The target is an FxLYD domain-containing protein from Streptomyces.

Target sequence: MNSSTDWAEAELLVTNRSSKTSSYWVQVEFVDSSGTRLGDAFTTVPDLAPGQRAKATAQGLDTITAKITCRLTDVTRYAS

Starting binder sequence: SPDDDYLIIEIRLFLRSRDKETGRETRRLISELTFEIRPGSLNDANGPAGDEKLRRQRAHEAKLAAAQAAAAQ

All structures and binding outcomes here come from computed predictions, not measurements.

The first candidate makes two substitutions in the binder's first strand, Glu10Asn and Arg18Lys, where the original side chains lie against target Leu13 and Trp7, respectively. According to the structural model, binding is essentially unaffected. Both side-chain contacts disappear, but the backbone hydrogen bonds to target Leu13 and Thr5 survive and may be enough to hold the strand. Only improvements are carried forward, so the starting design remains the current lead.

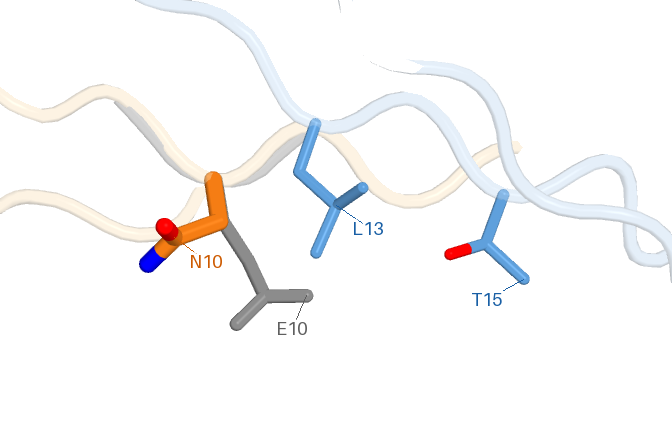
Glu10Asn beside target Leu13 and Thr15, with the old side chain gray, the new one orange and target residues blue. Only one of the repeated predictions is pictured each time, with dashes for its possible hydrogen bonds; the text follows the consensus of the predictions, so the two can differ.

In the binder's second strand, Ile30 rests on target Ile68, and Leu33 on target Cys70. Introducing Ile30Phe and Leu33Ile yields a binder predicted to grip less firmly than the current lead. The phenylalanine meets target Lys67 instead, while the isoleucine hardly reaches Cys70. Both replacements are hydrophobic, so the likely problem is shape, at either position or both.

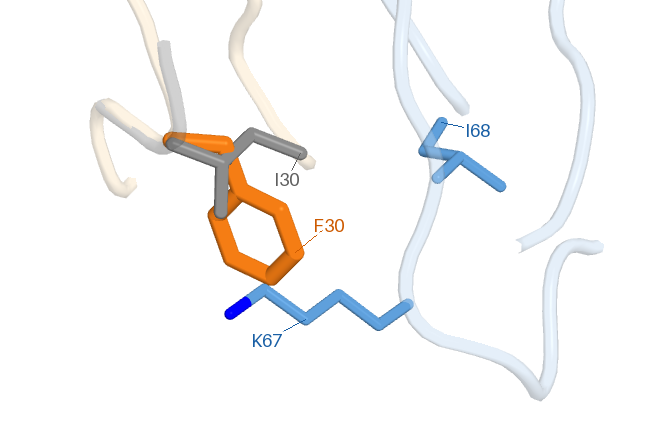
Ile30Phe near target Lys67 and Ile68.

Asn43His alters a binder loop residue that hydrogen-bonds to target Asp74, Val75 and Arg77, while Arg56Glu alters a helix residue lying against target Trp25 and Phe42. With this pair, the modelled association seems to hold. Histidine reproduces the asparagine's bonds, and glutamate keeps the Phe42 contact while losing Trp25, suggesting that position 56 need not be positive.

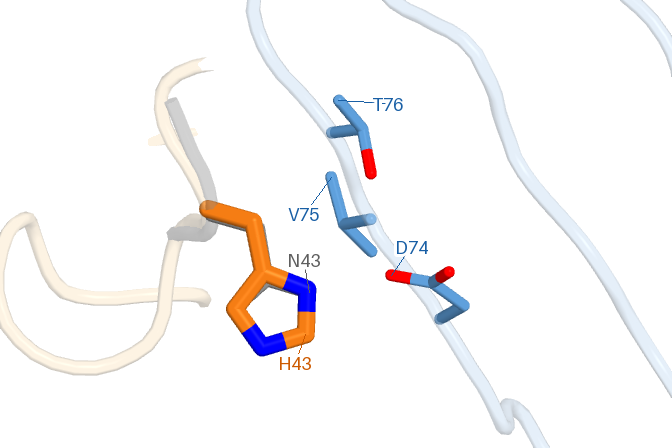
Asn43His beside target Asp74, Val75 and Thr76.

The next candidate combines Leu33Met, at the contact with target Cys70, and Arg56Ile, at the contact with target Trp25 and Phe42. Computed scoring places it level with the current lead. Flexible methionine still reaches Cys70 and isoleucine still meets Phe42, which may explain why losing the Trp25 contact is tolerated.

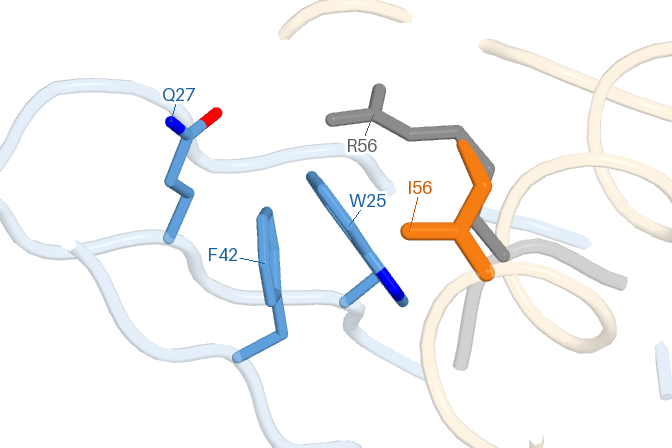
Arg56Ile with target Trp25, Gln27 and Phe42.

Ser17Thr changes a strand residue hydrogen-bonded to target Asp6, and His60Tyr a helix residue that touches target Phe42 and Leu61 and bonds to the Gln59 backbone. The model indicates little change in binding. Both replacements preserve these interactions, plausibly because one retains a hydroxyl and the other a polar aromatic ring. Tyrosine also reaches target Ala41, while other helix contacts lapse.

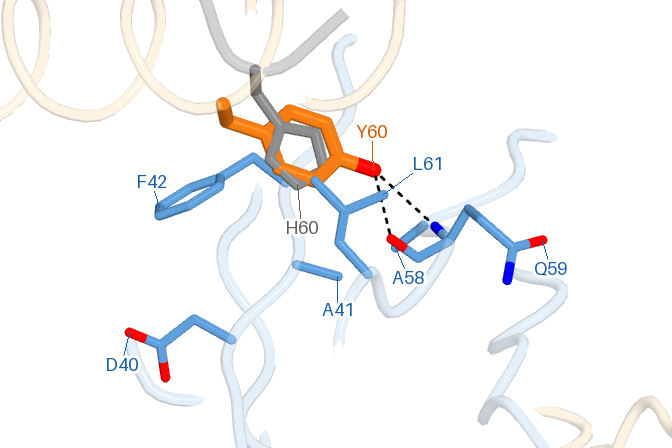
His60Tyr among target Ala41, Phe42, Gln59 and Leu61.

Binder Arg12 pairs through its backbone with target Glu11, while Lys20, in a binder loop, only grazes target Ser3 and Thr5. Arg12Leu with Lys20Arg gives a binder expected to grip about as firmly as the current lead. Leucine keeps the backbone bond, which needs no charged side chain. The new arginine settles against Ser3 and pairs with its backbone, apparently to little effect.

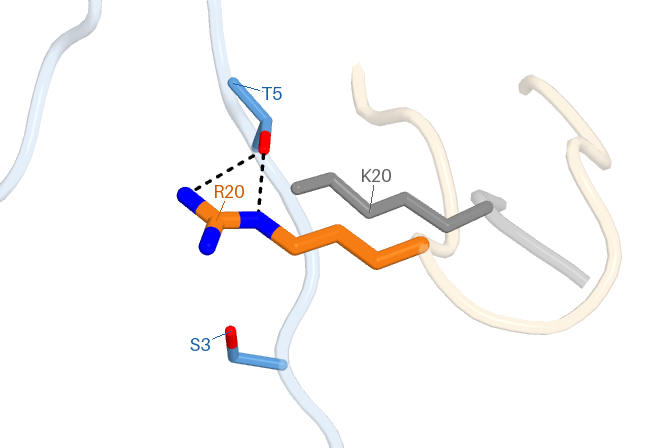
Lys20Arg near target Ser3 and Thr5.

Arg16Glu reverses the charge of a strand residue that forms a salt bridge with target Glu9 and a hydrogen bond with target Gln59. Arg56Leu accompanies it, opposite target Trp25 and Phe42. The predicted association appears to hold. Glutamate loses both interactions and sits near a like charge, and leucine merely brushes Trp25. The surviving backbone bond from position 16 to target Trp7 may matter more than the charge.

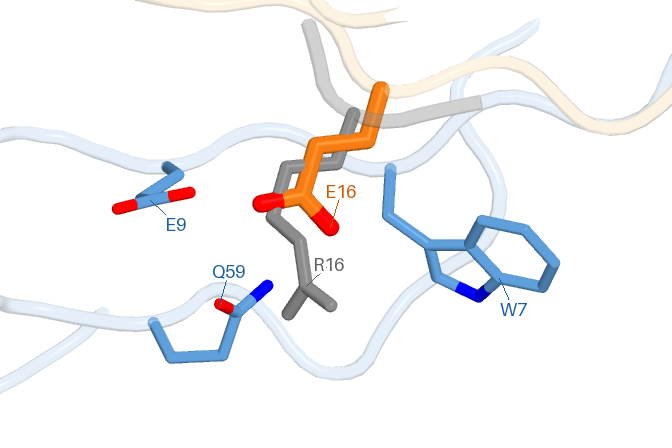
Arg16Glu with target Trp7, Glu9 and Gln59.

Arg16Asp places a shorter acid at the same salt bridge, and Leu54Ala trims a helix side chain resting on target Tyr78. The prediction ranks this candidate alongside the current lead. Aspartate keeps the backbone bond despite facing the negative target Glu9, and alanine has no lasting contact. Neither original side chain appears essential.

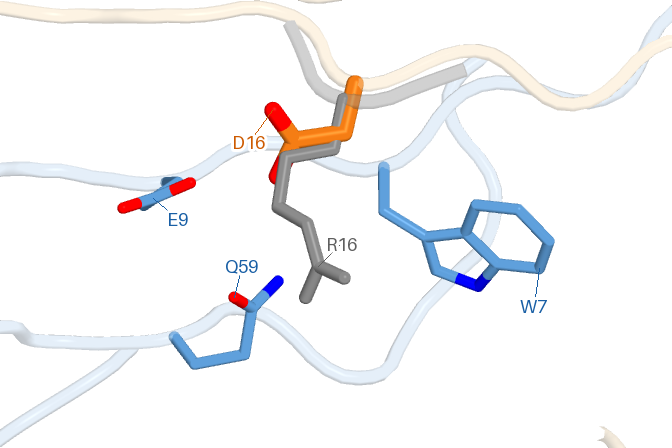
Arg16Asp with target Trp7, Glu9 and Gln59.

Leu54Tyr and Gln57Met both lie in the helix, where the leucine touches target Tyr78 and the glutamine spans target Phe42, Thr43 and Thr44. According to the model, binding stays about the same. Tyrosine scarcely meets Tyr78, while methionine lies against target Trp25 and Thr44. Its nonpolar contact may offset the loss of glutamine's hydrogen bond to the Thr43 backbone.

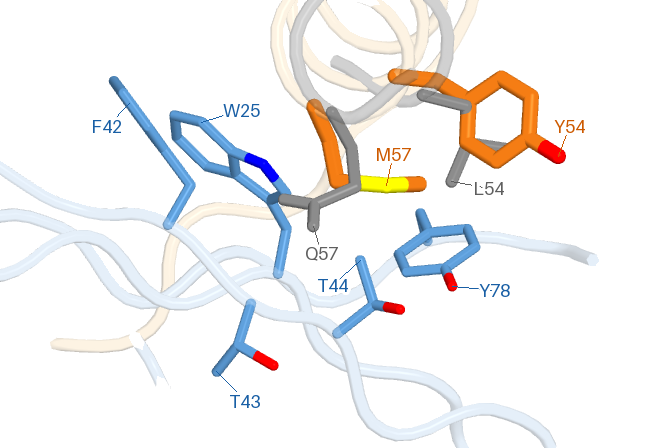
Gln57Met and Leu54Tyr with target Trp25, Phe42, Thr43, Thr44 and Tyr78.

Arg16Val replaces the partner of target Glu9 and Gln59, and Lys63Val a helix residue touching target Leu61. The resulting binder is predicted to hold on as firmly as the current lead. Binder Val16 leans on target Trp7 and Glu9, and Val63 maintains the Leu61 contact. Valine suits strands, and a new salt bridge from binder Arg28 to target Asp6 may help compensate for the lost one.

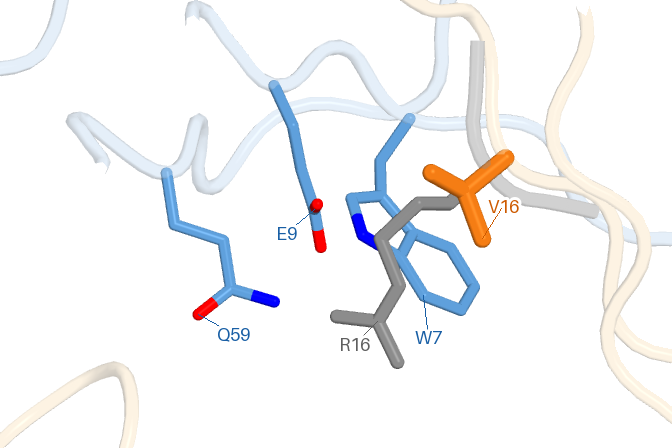
Arg16Val beside target Trp7, Glu9 and Gln59.

In the binder's first strand, Ile9 sits among target Leu12, Val14, Val26, Leu72 and Val75; in its helix, Leu64 touches target Gln59 and Leu61. With Ile9Leu and Leu64Ser, the computed association seems steady. Leucine retains Leu12, Val26 and Leu72, and serine retains only Gln59. The hydrophobic patch apparently accepts another aliphatic side chain of equal size.

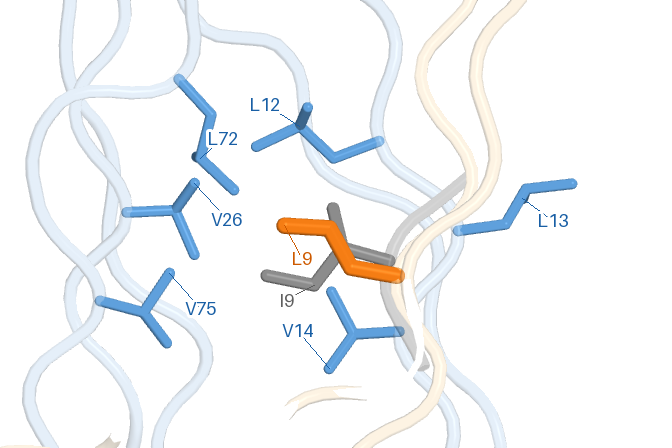
Ile9Leu amid target Leu12, Val14, Val26, Leu72 and Val75.

Asp19Asn neutralizes a strand residue that skims target Ser3 and Ser4, while Asp44Glu lengthens a loop residue salt-bridged to target Arg77. Scoring puts predicted binding on a par with the current lead. The asparagine remains peripheral and the glutamate keeps the bridge, so the interface chemistry probably changes little.

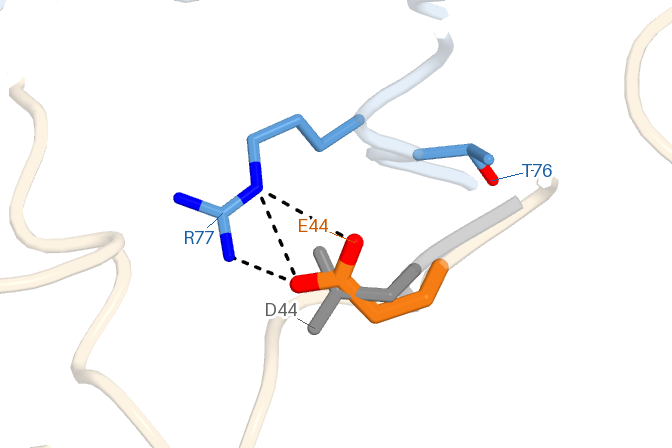
Asp44Glu near target Thr76 and Arg77.

Arg12Leu returns at the backbone pairing with target Glu11, now joined by Arg16Lys at the contact with target Glu9 and Gln59. In the model, the pair leaves binding largely unaffected. Both backbone bonds persist, and lysine bonds to Gln59 without bridging to Glu9. Every variant tried at position 16 keeps its backbone bond, a likely reason for the tolerance there.

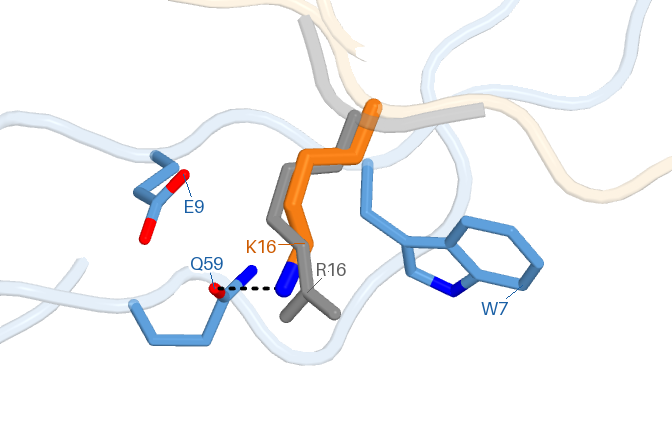
Arg16Lys with target Trp7, Glu9 and Gln59.

Leu33Ala shortens the side chain on target Cys70, and Leu42Lys puts a charge where the binder loop meets target Tyr24 and Val75. Together they yield a binder whose predicted grip matches that of the current lead. Neither new residue makes a stable target contact. The contacts do not readily explain this tolerance, but it hints that the earlier setback owed more to Ile30Phe than to losing Cys70.

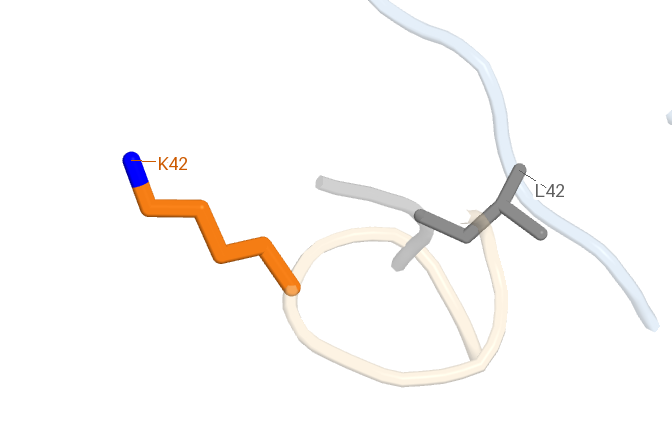
Leu42Lys, with the old binder overlaid on the new pose and no target residue close enough to draw.

Glu61Asn and Gln68Arg change helix residues that have no persistent contact with the target. According to the structural model, they increase binding. Binder Arg68 now hydrogen-bonds to target Gln59, and binder Gln57 gains packing and a hydrogen bond with target Trp25. Arginine's reach or a subtle resettling of the helix could be responsible, but the two substitutions cannot be credited separately. Both are kept, and this candidate becomes the current lead.

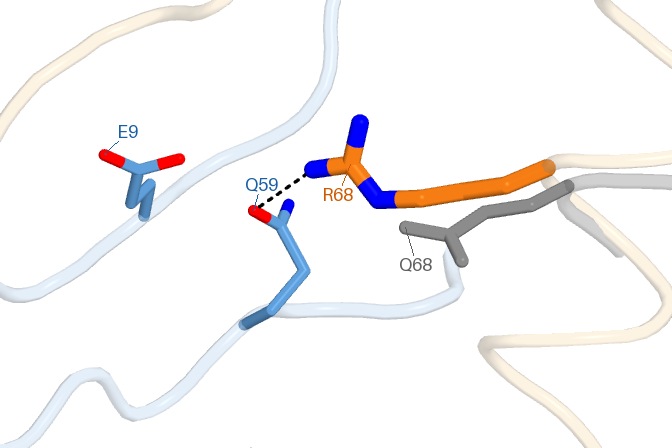
Gln68Arg with target Glu9 and Gln59.

On this background, Arg18Lys replaces the side chain lying on target Trp7, and Asp44Gln the acid paired with target Arg77. The predicted association seems to deteriorate, and neither is kept. Lysine holds its backbone bond but loses Trp7, while neutral glutamine forms no salt bridge. Arg18Lys was tolerated earlier, which points toward Asp44Gln, although the background and accompanying substitution differed.

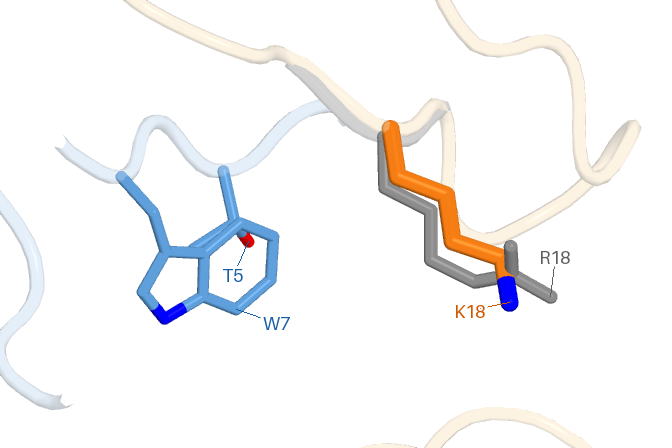
Arg18Lys beside target Thr5 and Trp7.

Leu42Ile and Ala45Gly alter the binder loop, where the leucine touches target Tyr24 and Val75 and the alanine pairs with the backbone of target Arg77. Computed scoring places this candidate above the current lead, which it replaces. Isoleucine rests on Val75 and Arg77, glycine keeps the pairing, and binder Gly50 gains a backbone hydrogen bond to target Tyr78. Binder Asp44 loses its salt bridge, so that bridge is evidently not always needed. Glycine's conformational freedom may let the loop seat better, though isoleucine could also contribute.

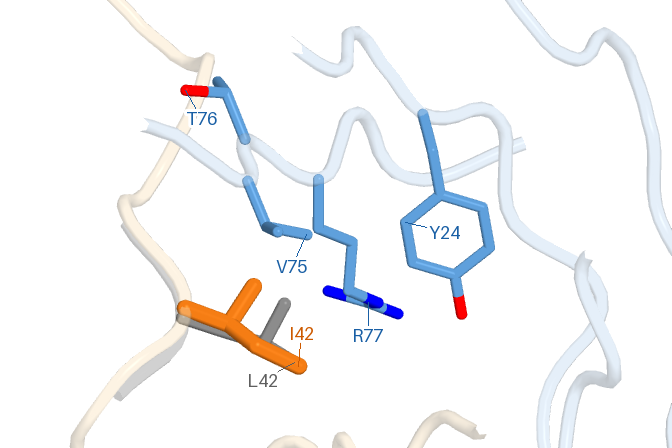
Leu42Ile among target Tyr24, Val75, Thr76 and Arg77.

Gly45Ala restores a methyl group at the pairing with target Arg77, and Arg56Gln changes the residue resting on target Phe42. The model predicts a large decrease in binding, so both are discarded. Glutamine makes only glancing contact, and the hydrogen bonds from binder Gly50 and Lys53 to target Tyr78 and Thr76 vanish, although the Asp44 salt bridge returns. Since position 56 previously accepted glutamate, isoleucine and leucine, losing glycine is the likelier cause, but it is not tested alone.

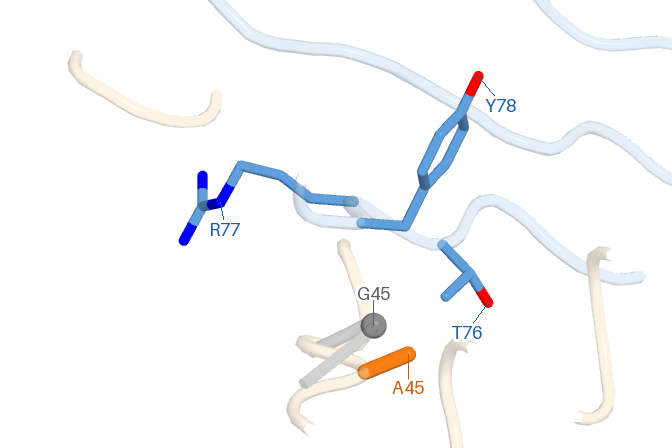
Gly45Ala beside target Thr76, Arg77 and Tyr78.

The best design carries Leu42Ile, Ala45Gly, Glu61Asn and Gln68Arg. Its predicted binding is far better than that of the starting design, and its interface is modelled with confidence.

Final binder sequence: SPDDDYLIIEIRLFLRSRDKETGRETRRLISELTFEIRPGSINDGNGPAGDEKLRRQRAHNAKLAAARAAAAQ

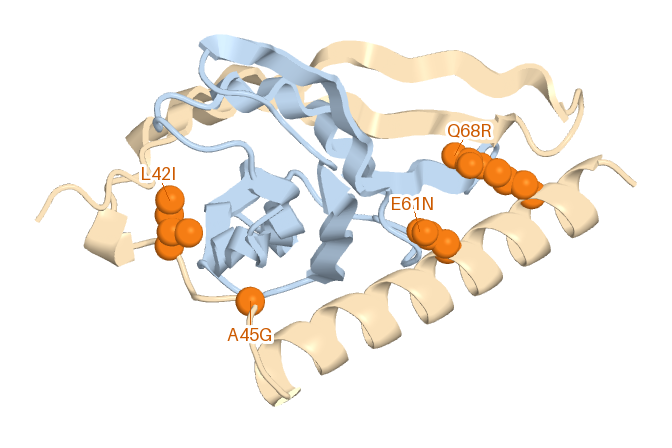
The final complex, with the target pale blue, the binder pale orange and side chains that differ from the start as orange spheres.

The predictions favor a binder whose first strand pairs backbone to backbone along target Thr5 to Arg17. Aliphatic side chains at binder positions 7, 9, 11, 13 and 15 cover the adjoining hydrophobic surface, though only position 9 is varied here. Positive charge at positions 12 and 16 appears optional.

In the binder loop, the favored combination is isoleucine at 42 and glycine at 45, with a hydrogen-bonding residue at 43 facing target Asp74. In the helix, binder Lys53, Gln57 and His60 combine packing with polar bonds across target Trp25, Phe42 and their neighbors. Asparagine at 61 and arginine at 68 are favored as a pair, although neither holds a steady target contact in the final model.

The predictions disfavor phenylalanine at 30 with isoleucine at 33, lysine at 18 with glutamine at 44, and especially alanine at 45 with glutamine at 56. Overall, they suggest that backbone pairing and a well-seated loop and helix count for more against this target than the salt bridges at binder positions 16 and 44.